# Mutating a nanobody against a Herbaspirillum OmpA family protein

The target was an OmpA family protein from Herbaspirillum sp., possibly a single domain of it. Its site combined helical surface with neighboring loops. All structures and outcomes here are model predictions, plausible but untested by experiment.

Target sequence: MHQFKKLFLVCAIAMFTGAANAENIPPQPPVRPCASSPMLPDPLIDPQSPLAQYRTIYFDVNSIAIKDEFQSLIEAHGALLRGDPTRNVPSRRIRIMGNADDRGSYEYNQALGAARAEAVFRALVACGVQKERMSVWSIGRERIKAKGRDEASRAENRRVDIEYVTD

Starting nanobody: QVQLQESGGGLVQAGGSLRLSCAASGTTSRVLLMGWYRQAPGKERELVAGILLGLSPYYADSVKSRFTISRDNAKNTVYLQMNSLKPEDTAVYYCAALGRDSSYGFYWGQGTQVTVSS

Folding the sequences together gives this model.
Amino acid sequence: MHQFKKLFLVCAIAMFTGAANAENIPPQPPVRPCASSPMLPDPLIDPQSPLAQYRTIYFDVNSIAIKDEFQSLIEAHGALLRGDPTRNVPSRRIRIMGNADDRGSYEYNQALGAARAEAVFRALVACGVQKERMSVWSIGRERIKAKGRDEASRAENRRVDIEYVTD
Amino acid sequence: QVQLQESGGGLVQAGGSLRLSCAASGTTSRVLLMGWYRQAPGKERELVAGILLGLSPYYADSVKSRFTISRDNAKNTVYLQMNSLKPEDTAVYYCAALGRDSSYGFYWGQGTQVTVSS
């Protein structure tokens, strides 16, 4: 699909990383090796159900590092998204949406969200997911999950959400 | 081919307990996600509990505090301890699993019947 998604991904990453000035945004962490195994002959297809409760990666303050506890989540989505080109199954695509808590400027939070989403994107590429199946979005602080200003609420907002889309 | 073998279902009186087990075979890779679904007659299948390798378990609100999911990663086996059972827990319970080598979805067990009499 499409030139528009690739262009948007490139522009969004470049604009948010460069324009919002990420002087305080950490460099992208090294990607971890993604465990892989031979493809199974008869996988089941369920676009949403088993991973519905495991589509969010949480981050520490000002961090874009994917914590160890989320590595299996990355691998699970990678397994679902890699596909089997020898089978006639529907394409699966995702939006990777980066979020920040309520602190900091709009521009900083956009850059932080973009960097978080990029970290997840790179981890999924390392798991063998084709780039064309993924788009990177930065939400910044525009979509608050928990409204409080306490640490518990802010920790819930420092996240990347993986959203499956269908054509 | 990955196969899931469920066990531990049966008939129990309300207030009783059962422990379901599900072993995954046919792969040497660790299973990433394991979970339990249930389907009562005339209802849609619903997620009961799940556990992704390395993360905290998930429970449906209707079973929270009564059911406990756990896993033995070396055996690729998941357990569902069901306490304080109620007649509304009556259903066929299905194990589901996703491995690192899965490509297009999740493997399902054949199901095990749980019947809670009042």

Numbering is sequential along each chain, without an antibody scheme, and every mutation was in the binder. Initially, the binder's CDR2 loop lay against target Y54, S72 and L73, with CDR1 and CDR3 reaching toward target P50, E75 and A76. This design was the first running best.

## 1. Positions 56 and 104

The first variant changed S to E at position 56, whose backbone hydrogen-bonded to target Y54, and Y to M at position 104, which had no steady contact. It ranked far worse, with no reliable binding pose. A long, charged side chain may have disturbed that backbone bond.

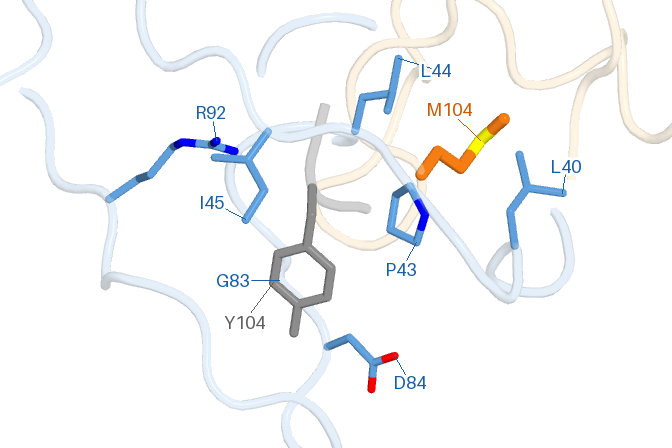
Y to M at position 104 near target L40, P43 and L44, with the old side chain gray, the new one orange and target residues blue. Only one of the repeated predictions is pictured each time, with dashes for its possible hydrogen bonds; the discussion ignores those that don't recur across predictions.

## 2. Positions 33 and 99

L to A at position 33 shortened a side chain touching target P50, L51 and Y54, while G to N at position 99 altered a noncontacting residue. The predicted loss was large, and placement became uncertain. Alanine probably covered too little of this hydrophobic patch.

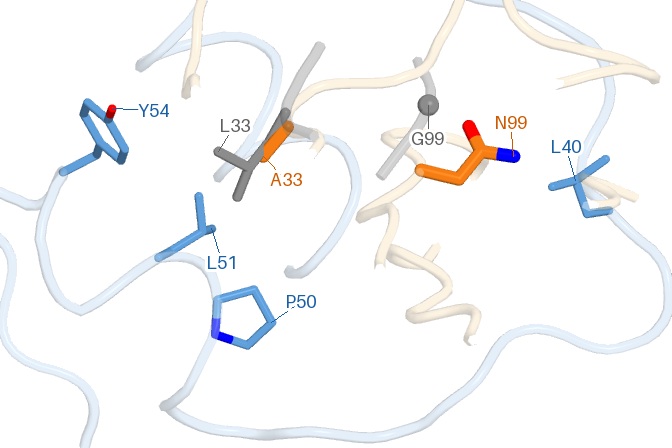
L to A at position 33 and G to N at position 99, with target P50, L51 and Y54.

## 3. Positions 55 and 103

L to R at position 55 replaced a leucine nestled against target Y54, E69, F70 and L73. S to G at position 103 removed a serine grazing target M39 and L40. The pair was computed to be strongly unfavorable, yielding no trustworthy complex. Burying charge among mostly nonpolar residues was a likely cost.

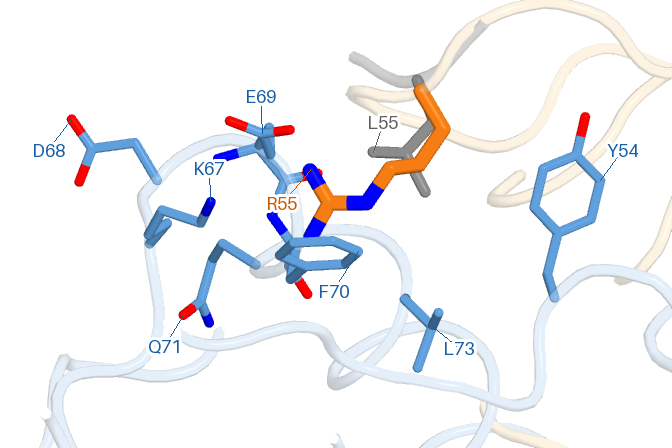
L to R at position 55 near target Y54, E69, F70 and L73.

## 4. Positions 56 and 101

This variant combined S to P at position 56, the backbone partner of target Y54, with D to G at position 101, which lacked steady contacts. It ranked better and became the running best. Proline kept the bond, glycine's backbone bonded to target S37, and binder Y104 reached target A79. Glycine's flexibility may have let CDR3 settle closer, though either mutation could have contributed.

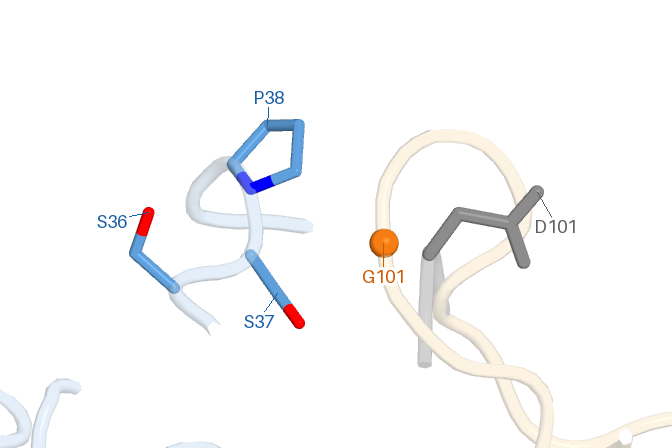
D to G at position 101 beside target S36, S37 and P38.

## 5. Positions 51 and 102

I to L at position 51, which brushed target Y54, accompanied S to F at position 102, which touched nothing consistently. A large predicted loss followed, with no dependable pose. The sparse original contacts did not explain it.

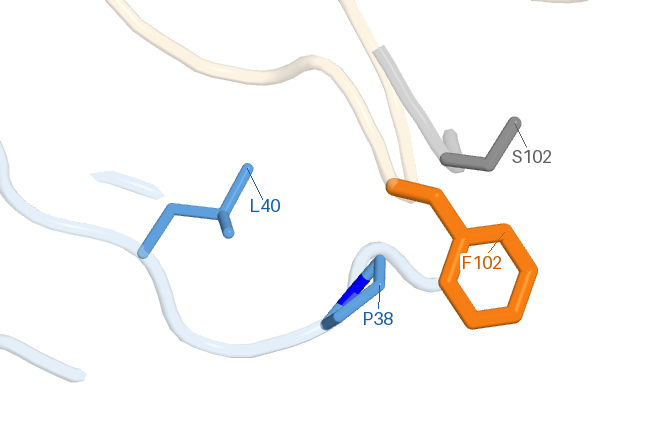
S to F at position 102 near target P38 and L40.

## 6. Positions 51 and 104

I to L at position 51, at the edge of target Y54, was paired with Y to F at position 104, which rested on target S37 and A79. The variant ranked far worse and could not be placed confidently. Leucine's different branching may have unsettled CDR2 here and in variant 5, but the missing tyrosine hydroxyl was also a suspect.

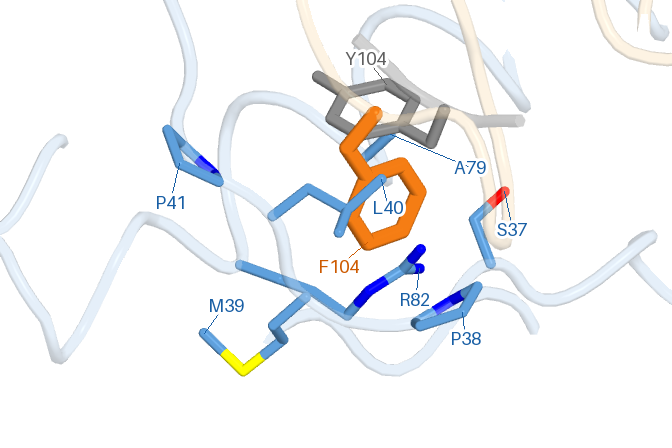
Y to F at position 104 near target S37 and A79.

## 7. Positions 100 and 101

R to E at position 100 reversed the charge that formed a salt bridge with target E75. G to F at position 101 enlarged the residue bonded to target S37. These were computed to be highly unfavorable, leaving the pose unresolved. Charge repulsion and a stiffer loop were both plausible causes.

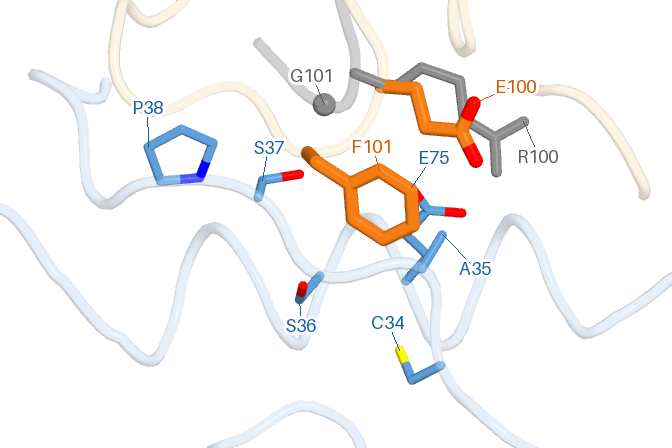
R to E at position 100 and G to F at position 101, with target S37 and E75.

## 8. Positions 58 and 104

Two tyrosines changed: Y to P at position 58, against target Q53, and Y to L at position 104, against target S37 and A79. The result ranked much worse, without a convincing complex. Proline may have distorted the strand after the CDR2 turn, while leucine lacked tyrosine's flat ring.

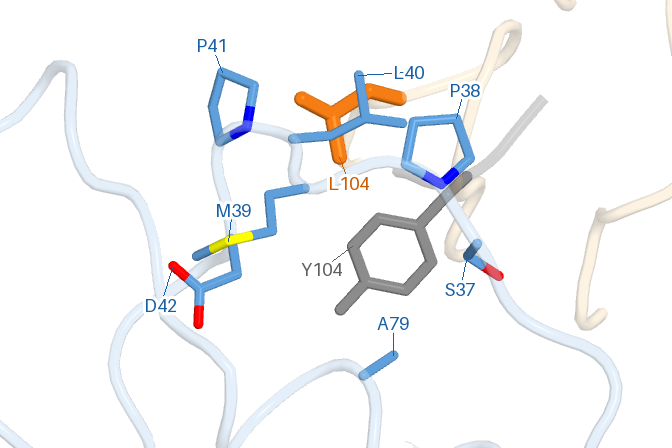
Y to L at position 104 near target S37, L40 and A79.

## 9. Positions 105 and 106

G to T at position 105 and F to M at position 106 altered residues that skimmed target P41 and lay on target P50, respectively. The predicted loss was steep, and no clear pose emerged. CDR3 may have depended on glycine's backbone freedom or phenylalanine's rigid ring.

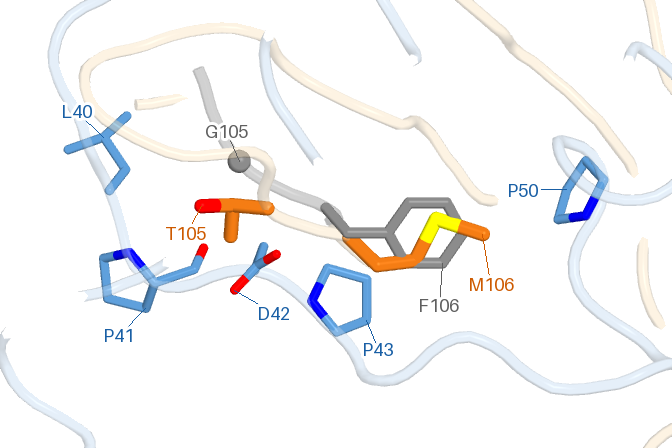
G to T at position 105 and F to M at position 106, with target P41, P43 and P50.

## 10. Positions 58 and 99

Y to A at position 58 removed a ring touching target Q53, and G to L at position 99 enlarged a noncontacting residue. This predicted gain became the running best. The pose shifted: alanine met target L51 and Q53, while leucine made no steady contact. Binder L33 traded target P50 for L44, binder Y37 moved from target Q48 and P50 to P43, and binder L47 reached target L51. The smaller alanine perhaps allowed this reseating, although its effect was not isolated.

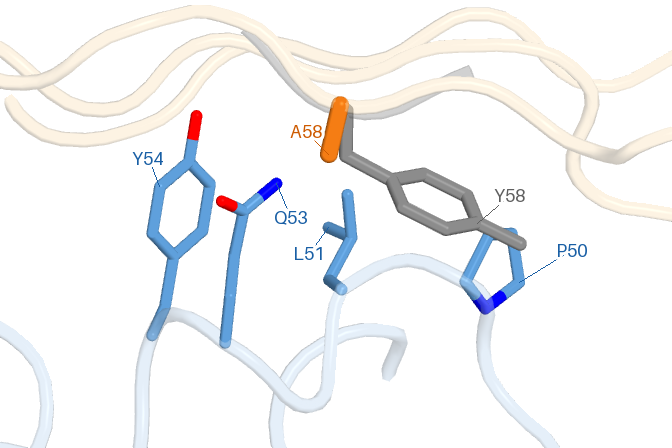
Y to A at position 58 beside target L51 and Q53.

## 11. Positions 32 and 106

L to Q at position 32 changed a contact with target S72, E75 and A76, and F to Y at position 106 changed one with target D42 and P43. The variant ranked far worse, with no credible placement. Both mutations added polar groups, which can be costly to bury.

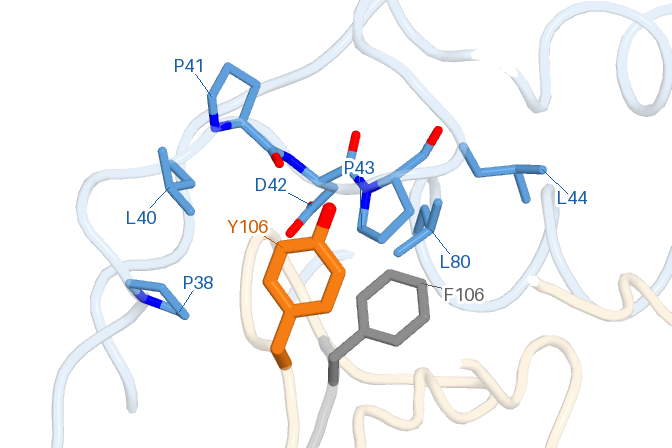
F to Y at position 106 near target D42 and P43.

## 12. Positions 34 and 56

M to W at position 34, which had no steady contact, came with P to A at position 56, backbone-bonded to target Y54. The combination was computed to be favorable and was carried forward as the running best. Alanine's backbone bonded to both target Q53 and Y54, plausibly because it has the amide hydrogen proline lacks. Tryptophan made no steady contact, so any contribution was probably indirect. Binder Y37 lost target P43.

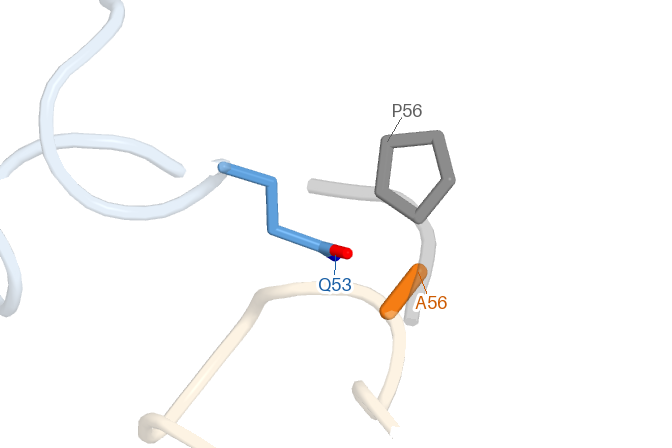
P to A at position 56 beside target Q53.

## 13. Positions 53 and 58

L to F at position 53, which touched and backbone-bonded to target S72, joined A to N at position 58, against target L51 and Q53. The predicted loss was large. Phenylalanine kept its contacts, while asparagine bonded to target Y54 but lost L51. In the shifted pose, binder L33, R45 and L47 left target L44, L40 and L51, respectively. That lost packing may have outweighed the new contacts.

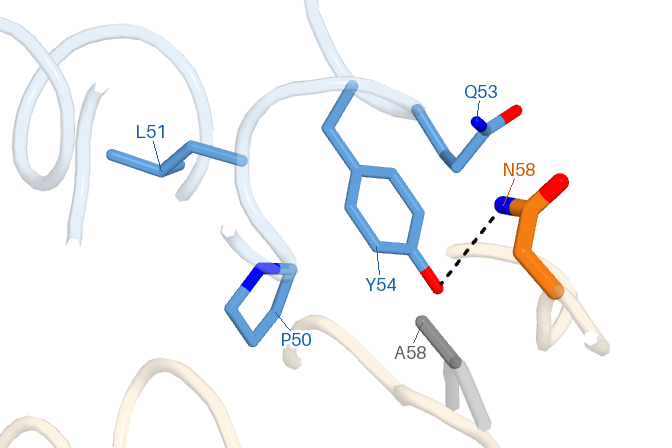
A to N at position 58 near target L51, Q53 and Y54.

## 14. Positions 55 and 106

L to V at position 55 trimmed the side chain against target Y54, E69, F70 and L73. F to E at position 106 replaced the ring on target P43. The variant ranked much worse, and its pose was unreliable. Valine may have underfilled the pocket, and glutamate was probably a poor partner for proline.

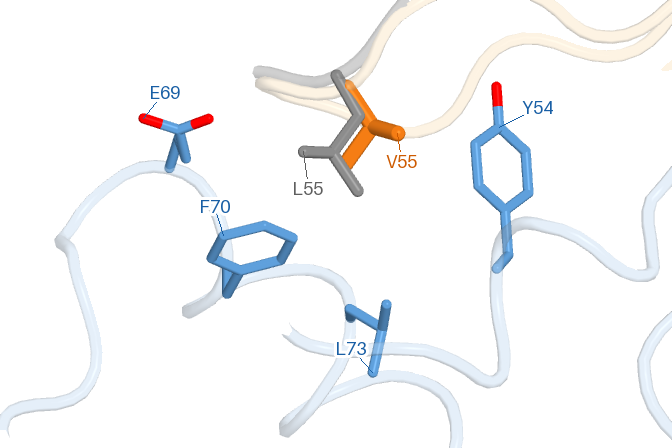
L to V at position 55 among target Y54, E69, F70 and L73.

## 15. Positions 52 and 104

L to Y at position 52 enlarged a residue touching target Y54, S72 and L73. Y to E at position 104 removed a tyrosine that hydrogen-bonded to target D42 and also touched L44, A79 and L80. Together they were computed to be strongly unfavorable, with no dependable pose. Crowding at 52 and charge repulsion at 104 were possible causes.

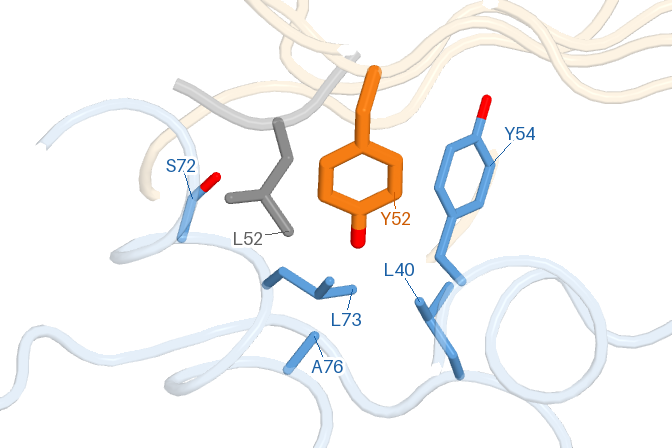
L to Y at position 52 near target Y54, S72 and L73.

## 16. Positions 100 and 104

R to S at position 100, the salt-bridge partner of target E75, accompanied Y to E at position 104, which lay among target D42, L44, A79 and L80. This ranked worse. The pose shifted, serine hydrogen-bonded to target E75, and binder R30 took over the salt bridge. Glutamate held no steady contact, suggesting that losing tyrosine's packing mattered.

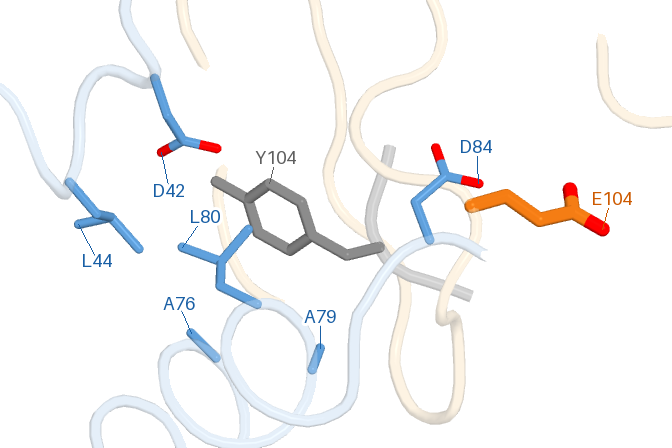
Y to E at position 104 near target D42, L44, A79 and L80.

## 17. Positions 105 and 106

G to D at position 105, then without steady contacts, was combined with F to M at position 106, on target P43. The outcome was a large predicted loss. Aspartate formed a salt bridge with target R87 and methionine touched target L44, but the pose moved. Binder L33 lost target L51 and Y54, and binder R45 lost target L40, probably costing more than the bridge supplied.

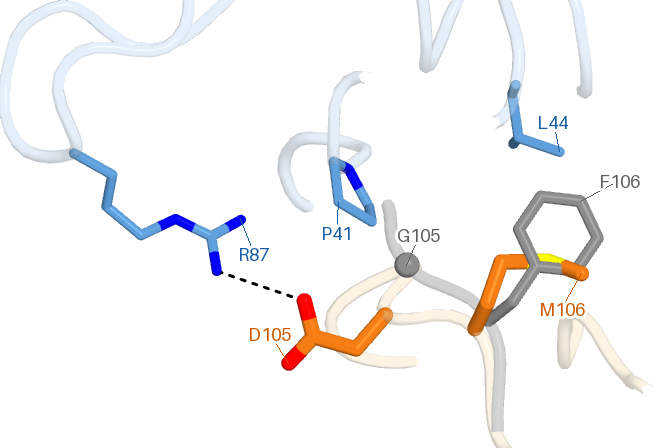
G to D at position 105 and F to M at position 106, with target L44 and R87.

## What the predictions favor

Variant 12 was the overall best, ranking far better than the start, with a confidently modelled interface. It carried binder W34, A56, A58, L99 and G101.

Final nanobody: QVQLQESGGGLVQAGGSLRLSCAASGTTSRVLLWGWYRQAPGKERELVAGILLGLAPAYADSVKSRFTISRDNAKNTVYLQMNSLKPEDTAVYYCAALLRGSSYGFYWGQGTQVTVSS

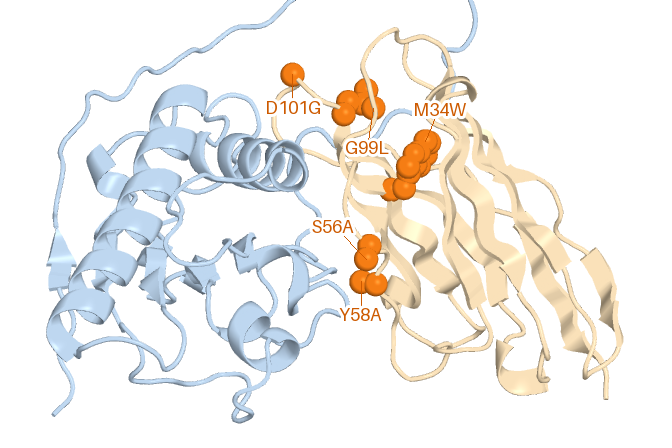
The final complex, with the target pale blue, the binder pale orange and side chains differing from the start as orange spheres.

Because mutations came in pairs, individual preferences remain inferences. The predictions favored binder leucines at 32, 33, 52 and 55, covering the target surface around L51, Y54, L73 and A76. Backbone bonds from binder positions 50, 52, 53 and 56 anchored CDR2 to target Q53, Y54 and S72, with small side chains preferred at 56 and 58.

In CDR3, they favored binder R100 opposite target E75, Y104 spanning target D42, L44, A79 and L80, F106 on target P43, and glycines at 101 and 105. They argued against shrinking or enlarging the central leucines, burying charge, placing acids near target D42 or E75, and trading hydrophobic packing for a new polar contact.